# Mutating a minibinder against ribosome-binding factor A

The starting design is a helical minibinder of 89 residues that rests its first and fourth helices against ribosome-binding factor A from an Acidobacteriota bacterium. All structures and binding effects here are predicted, not measured.

Target sequence: MSQRTQRIGDLLRAELSTLVQREMRDPRVALATISEVEVTADLRYARVRVSALGEEPRRLETIAALENARGFLRRELAHRLDLRVTPELRFELDRGPEHSQHISDLLATLGTSEEAEGEGDEE

Starting binder: MSEEERREMIENMRELVEFIRQHGMEEAAEGRERVLDRAEAGEASLEELKRNLERFLRRLDHKDPHIREQLVQVTQNMINILERAIREQ

The two are predicted to dock like this:
């Protein structure tokens, strides 16, 4: 991970936070916080991790609202940061400890007692 | 602001109240909840809700910087939504 991509990620995080706070009218983003932005080494993609208050269905609606606004947000980032090439945004819900518990419950349902290690795995 | 939009705004604010309470700020949670209850009953204005949230932000003191950041961002989002709704009345 280079200092340049880390710096770009931090810059994108700060500006995305401002855009969500000031420029989005969709009430589904009201509970959102931009937790982290990781940019790929080729600068083509930005992985945007989003924390959201509320139950899972509402948190997924928050992600959907951000995905729906992806083009708008990317254009605004390009303008505000004076970027000639702006990474494409990919929004992900920050799941934290709840993901680990879900995997443990699934394994117990299947009759296994082994502890789950599946942070970041899709289920 | 439509009735559905108003209802969703109130639901979002109740989620914020719950988050405040979960992180040990019971008095702050109660202060937001009292004004929310009045607003849901049609007894408090959008301006009252906004000022109530602004006071919460001015007095916010939480030792965990990650929790504090979430509280600031979410509360400010709601203040901005309220401000826009007030202008459109």
């Amino acid at each position: 991970m280079s200092q340049r991509t880390q710096r770009i990620g931090d810059l994108l995080r700060a500006e995305l936070s401002t855009l969500v706070q000031r420029e989005m009218r969709d009430p589904r983003v009201a509970l959102a916080t931009i937790s982290e932005v990781e940019v790929t080494a080729d600068l083509r993609y930005a992985r945007v991790r989003v924390s959201a208050l509320g139950e899972e269905p509402r948190r997924l609606e928050t992600i959907a609202a951000l995905e729906n606004a992806r083009g708008f947000l990317r254009r605004e980032l390009a303008h505000r940061l004076d970027l000639r090439v702006t990474p494409e945004l990919r929004f992900e819900l920050d799941r934290g400890p709840e993901h680990s518990q879900h995997i443990s419950d699934l394994l117990a349902t299947l009759g296994t007692s082994e502890e789950a290690e599946g942070e970041g795995d899709e289920e | 602001m439509s009735e559905e939009e108003r209802r969703e705004m109130i639901e979002n604010m109740r989620e914020l109240v719950e988050f405040i309470r979960q992180h040990g700020m019971e008095e702050a949670a109660e202060g937001r909840e009292r004004v929310l209850d009045r607003a849901e009953a049609g007894e408090a204005s959008l301006e009252e809700l906004k000022r109530n949230l602004e006071r919460f932000l001015r007095r916010l003191d939480h030792k965990d910087p990650h929790i504090r950041e979430q509280l600031v961002q979410v509360t400010q989002n709601m203040i901005n939504i309220l401000e826009r709704a007030i202008r459109e009345q």

On helix 1, binder E8, N12, E15 and F19 lie along target P27, L31, G54 and L53, while E11 and E15 form salt bridges with target R58. On helix 4, binder V74 sits against target L31 and L53, and Q73, N77 and N80 hydrogen-bond to the target backbone. Binder E69 and E88 pair with target R13 and R25.

Each candidate carries one binder mutation and is compared with the parent, the best design so far.

## R to H at position 84

Versus the parent, this candidate is predicted to be the stronger binder. On helix 4, R84 lies against target R25, putting two positive charges together. Histidine keeps the packing and is mostly neutral, which likely relieves the repulsion. H84 is carried forward.

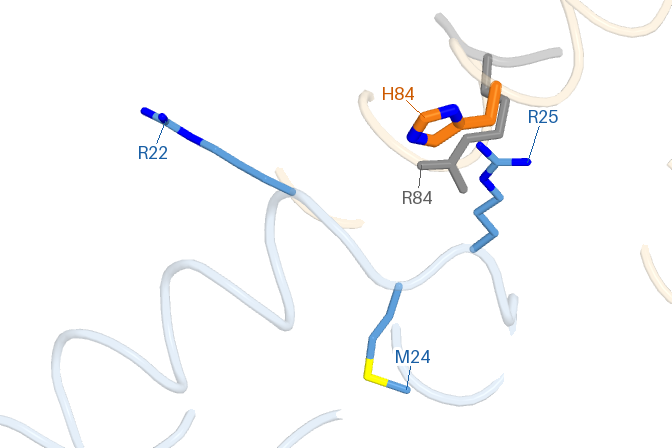
R to H at position 84 near target R22, M24 and R25, with the old side chain gray, the new one orange and target residues blue. Only one of the repeated predictions is pictured each time, with dashes for its possible hydrogen bonds; the text follows the consensus of the predictions, so the two can differ.

## M to V at position 9

The predicted change in binding is a decrease, so M9 stays. Neither residue makes steady target contact from this helix 1 site. Elsewhere, binder E11 regains its bridge to target R58 and N80 loses contact with target R22, leaving no clear explanation. Valine's poorer fit to helices may contribute.

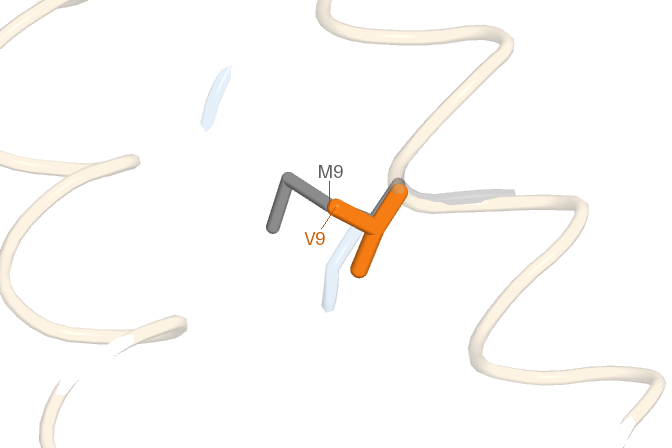
M to V at position 9, with the old binder laid onto the new pose.

## Q to L at position 76

Introduced into the parent, this mutation produces a predicted gain in binding. Both side chains reach from helix 4 to target Q21. The E11 bridge to target R58 returns, but it also does so in the V9 candidate, so the contacts leave the gain unexplained. L76 is kept.

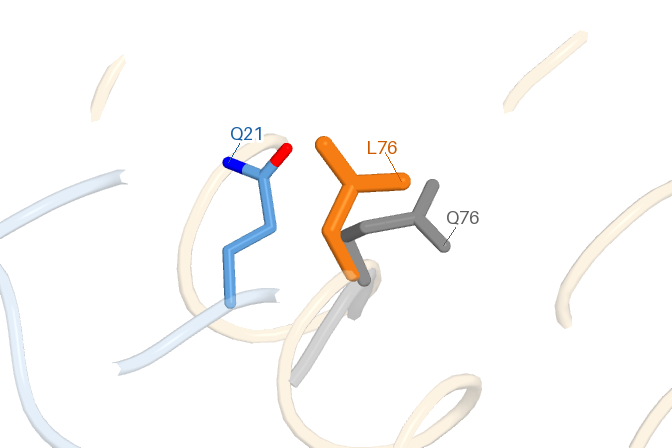
Q to L at position 76 beside target Q21.

## V to L at position 74

With leucine here, the modelled binder holds the target far less firmly. V74, on helix 4, fits against target L31 and L53, and leucine additionally touches A32 and T33. However, binder E5 and I81 lose their packing on target P27 and R25, and Q73 loses its bond to target S17. The larger side chain may wedge the surfaces apart. V74 stays.

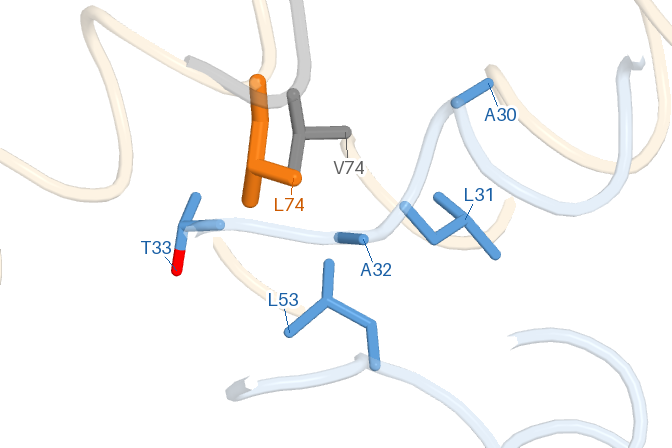
V to L at position 74 among target A30, L31, A32, T33 and L53.

## E to D at position 11

In terms of predicted binding, this mutation is neither a gain nor a loss. The shorter acid on helix 1 gives up the salt bridge to target R58, and binder Q73 loses its bond to target S17. Neither contact seems essential here. The parent keeps E11.

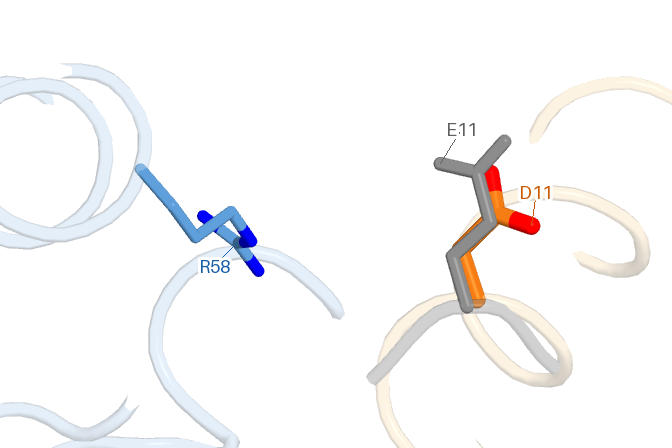
E to D at position 11 near target R58.

## E to N at position 4

Versus the parent, the N4 candidate is expected to be about as good a binder. Neither residue at the start of helix 1 touches the target steadily, so the lost charge appears to matter little. E4 stays.

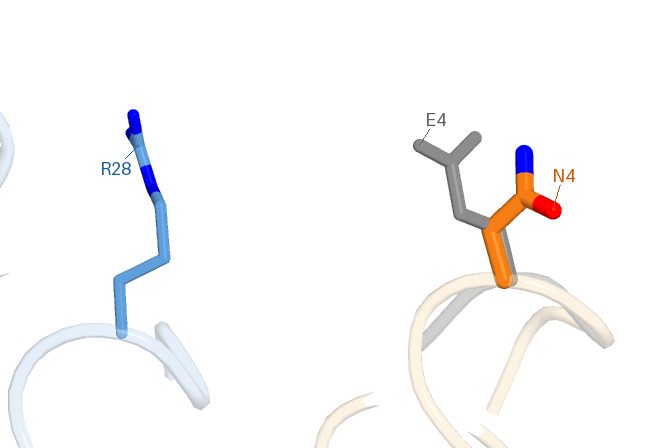
E to N at position 4 near target R28.

## Q to M at position 73

The computed change in binding is a large decrease. Q73, on helix 4, hydrogen-bonds to the backbone of target S17 and rests on T33. With methionine, no reliable bound arrangement emerges. The site may need a polar amide, although the lost bond alone is an incomplete explanation, since the D11 candidate manages without it. Q73 stays.

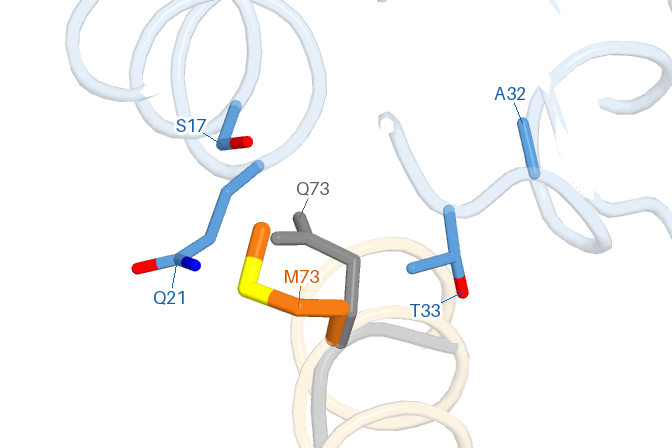
Q to M at position 73, laid onto the parent's pose, with target S17, Q21, A32 and T33.

## E to R at position 15

Introduced into the parent, this charge reversal on helix 1 produces a large predicted loss in binding. Both residues lie against target L31, but arginine brings positive charge close to target R58, and the binder shifts position. Repulsion is the likely cause. E15 stays.

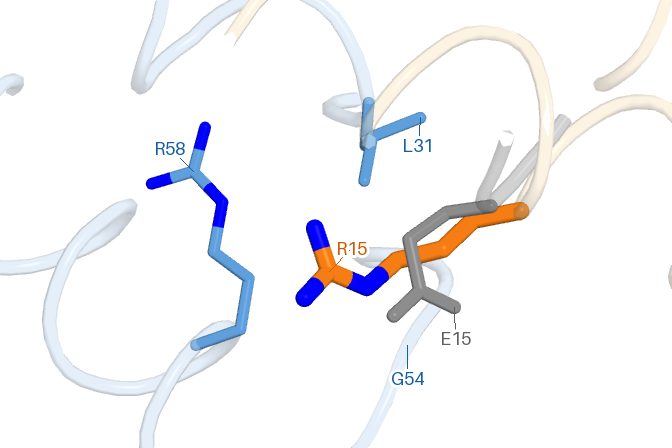
E to R at position 15 near target L31, G54 and R58.

## N to F at position 77

With phenylalanine, the binder is expected to hold the target much less firmly. From helix 4, N77 hydrogen-bonds to the backbone of target V29, A30 and A32. A phenyl ring cannot make those bonds and probably crowds the site, and the candidate finds no dependable placement. N77 stays.

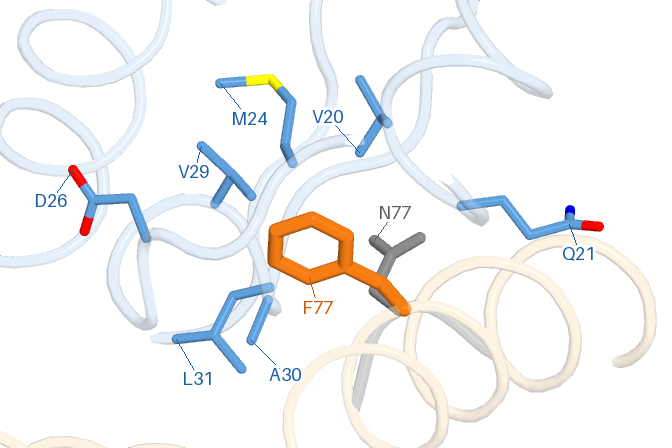
N to F at position 77, laid onto the parent's pose, with target V20, Q21, M24, D26, V29, A30 and L31.

## V to A at position 74

In terms of predicted binding, this is a large step backward. Where valine fits against target L31 and L53, alanine only grazes them and A30. Binder Q70 picks up contact with target L53, while Q73 loses its bond to S17. Taken with the leucine result, this suggests a hydrophobic site with a narrow size tolerance. V74 stays.

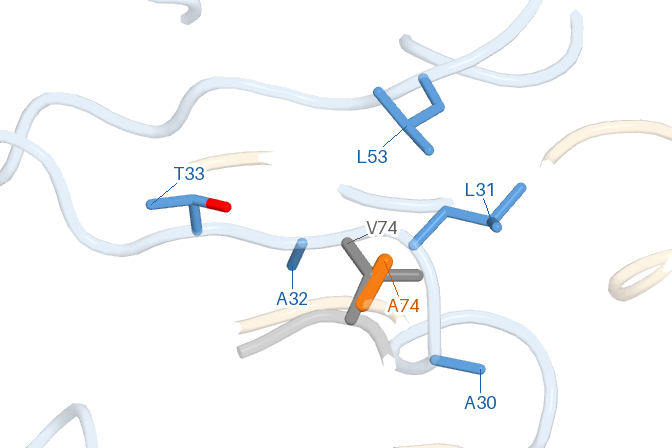
V to A at position 74 among target A30, L31, A32, T33 and L53.

## E to Y at position 8

Versus the parent, the Y8 candidate is predicted to bind more strongly. E8, on helix 1, contacts target P27 and R28. Tyrosine keeps both, adds packing on R58 and hydrogen-bonds to E61, while its own backbone bonds to R58. A broad ring with a hydroxyl plausibly suits this surface better than an acid near target E61. Y8 is carried forward.

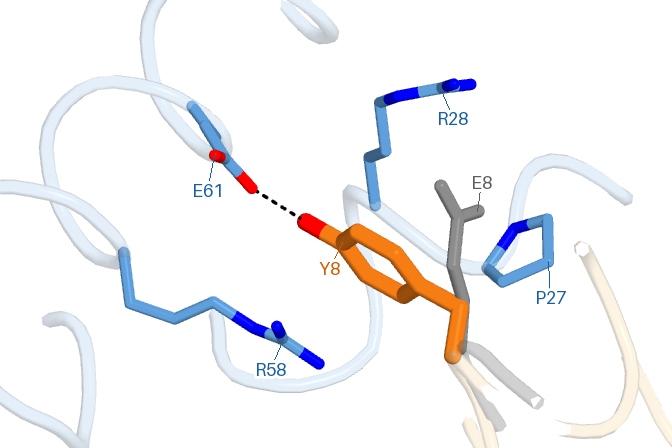
E to Y at position 8 with target P27, R28, R58 and E61.

## E to A at position 33

The predicted change in binding is essentially none. This helix 2 position has no steady target contact with either side chain, which likely explains the tolerance. The binder keeps E33.

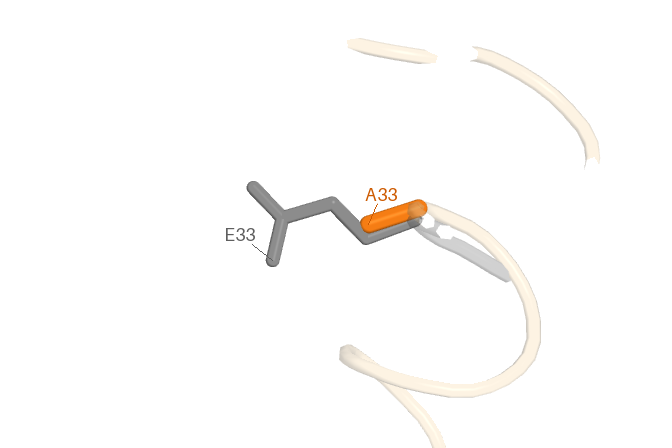
E to A at binder position 33.

## L to G at position 76

Introduced into the parent, glycine produces almost no net change in modelled binding. Leucine rests on target Q21, whereas glycine only brushes it. The earlier gain here may therefore owe more to removing glutamine than to leucine's packing. L76 stays.

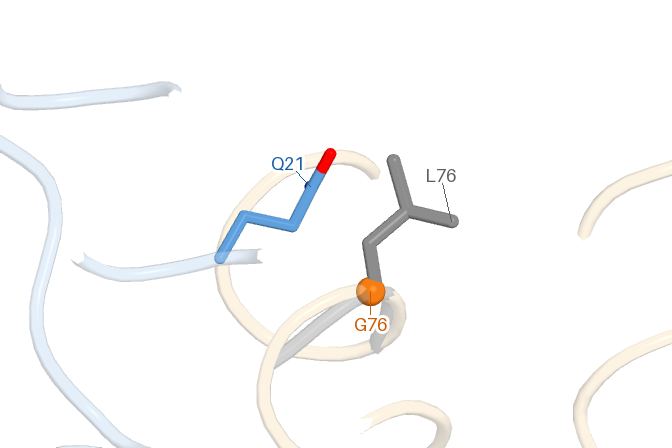
L to G at position 76 beside target Q21.

## N to S at position 12

With serine, the binder is predicted to hold the target about as firmly. This helix 1 residue loses its hydrogen bond to the backbone of target P27 but still touches L31 and bonds to R58. Those remaining contacts apparently suffice. N12 stays.

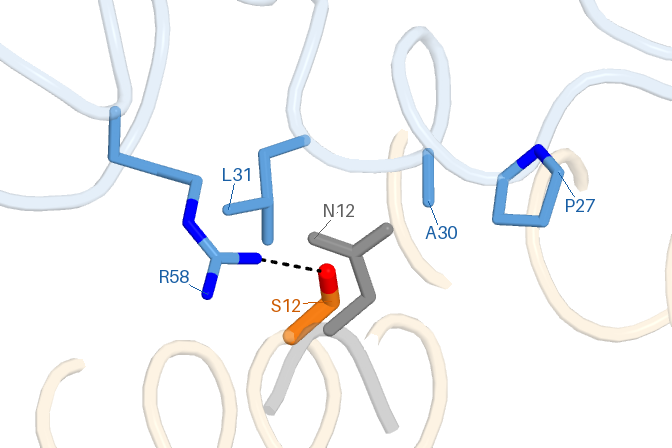
N to S at position 12 near target P27, A30, L31 and R58.

## T to A at position 75

In terms of computed binding, this candidate is roughly level with the parent. Although it neighbours V74 on helix 4, position 75 makes no lasting target contact with either residue. T75 stays.

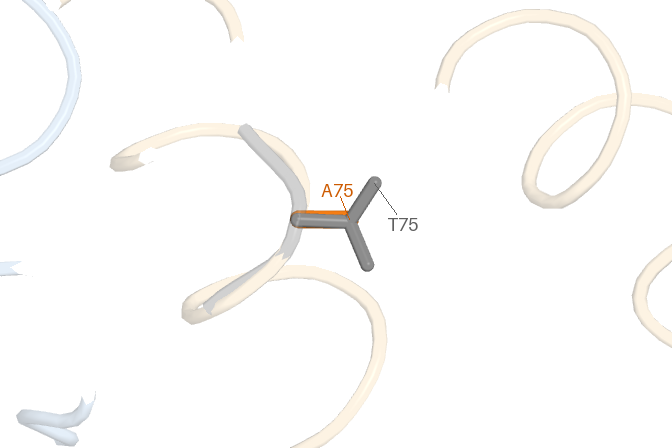
T to A at binder position 75.

## N to G at position 80

Versus the parent, the G80 candidate is expected to be a comparable binder. N80, on helix 4, lies against target Q21 and R22 and bonds to the backbone of M24. Glycine only skims Q21, and binder H84 loses a hydrogen bond to target R25. These contacts seem dispensable. N80 stays.

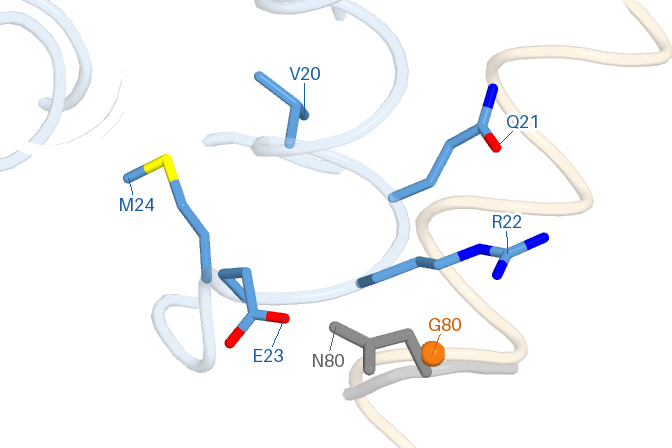
N to G at position 80 near target V20, Q21, R22, E23 and M24.

## The best design

The best design combines R to H at position 84, Q to L at position 76 and E to Y at position 8. It is predicted to bind far better than the start, with a confidently modelled interface.

Final binder: MSEEERRYMIENMRELVEFIRQHGMEEAAEGRERVLDRAEAGEASLEELKRNLERFLRRLDHKDPHIREQLVQVTLNMINILEHAIREQ

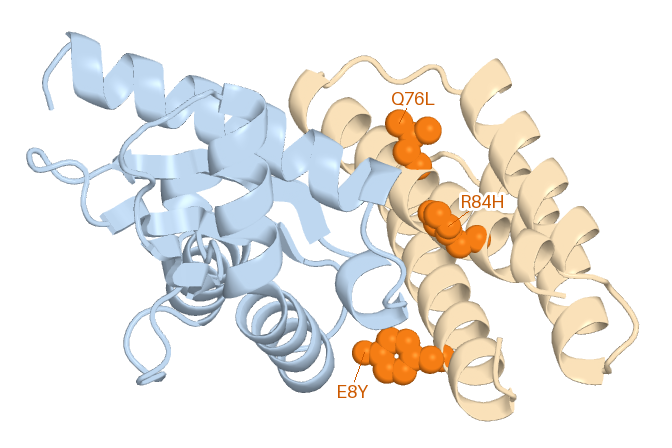
The final complex, with the target pale blue, the binder pale orange and side chains that differ from the start as orange spheres.

## What this target wants

The predictions favor an interface built on binder positions 73, 74 and 77: valine against target L31 and L53, flanked by glutamine and asparagine whose amides meet the target backbone. On helix 1, they favor tyrosine at position 8, reaching target P27, R58 and E61, and methionine over valine at position 9.

They disfavor arginine at positions 15 and 84, near target R58 and R25, where glutamate and histidine respectively do better. Also to be avoided are larger or smaller side chains at position 74 and hydrophobic replacements for the two flanking amides.

Leucine is preferred to glutamine at position 76, though its bulk seems unnecessary. Positions 4, 11, 12, 33, 75 and 80 each tolerate the mutation tried, so a modelled hydrogen bond or salt bridge need not be one that predicted binding depends on.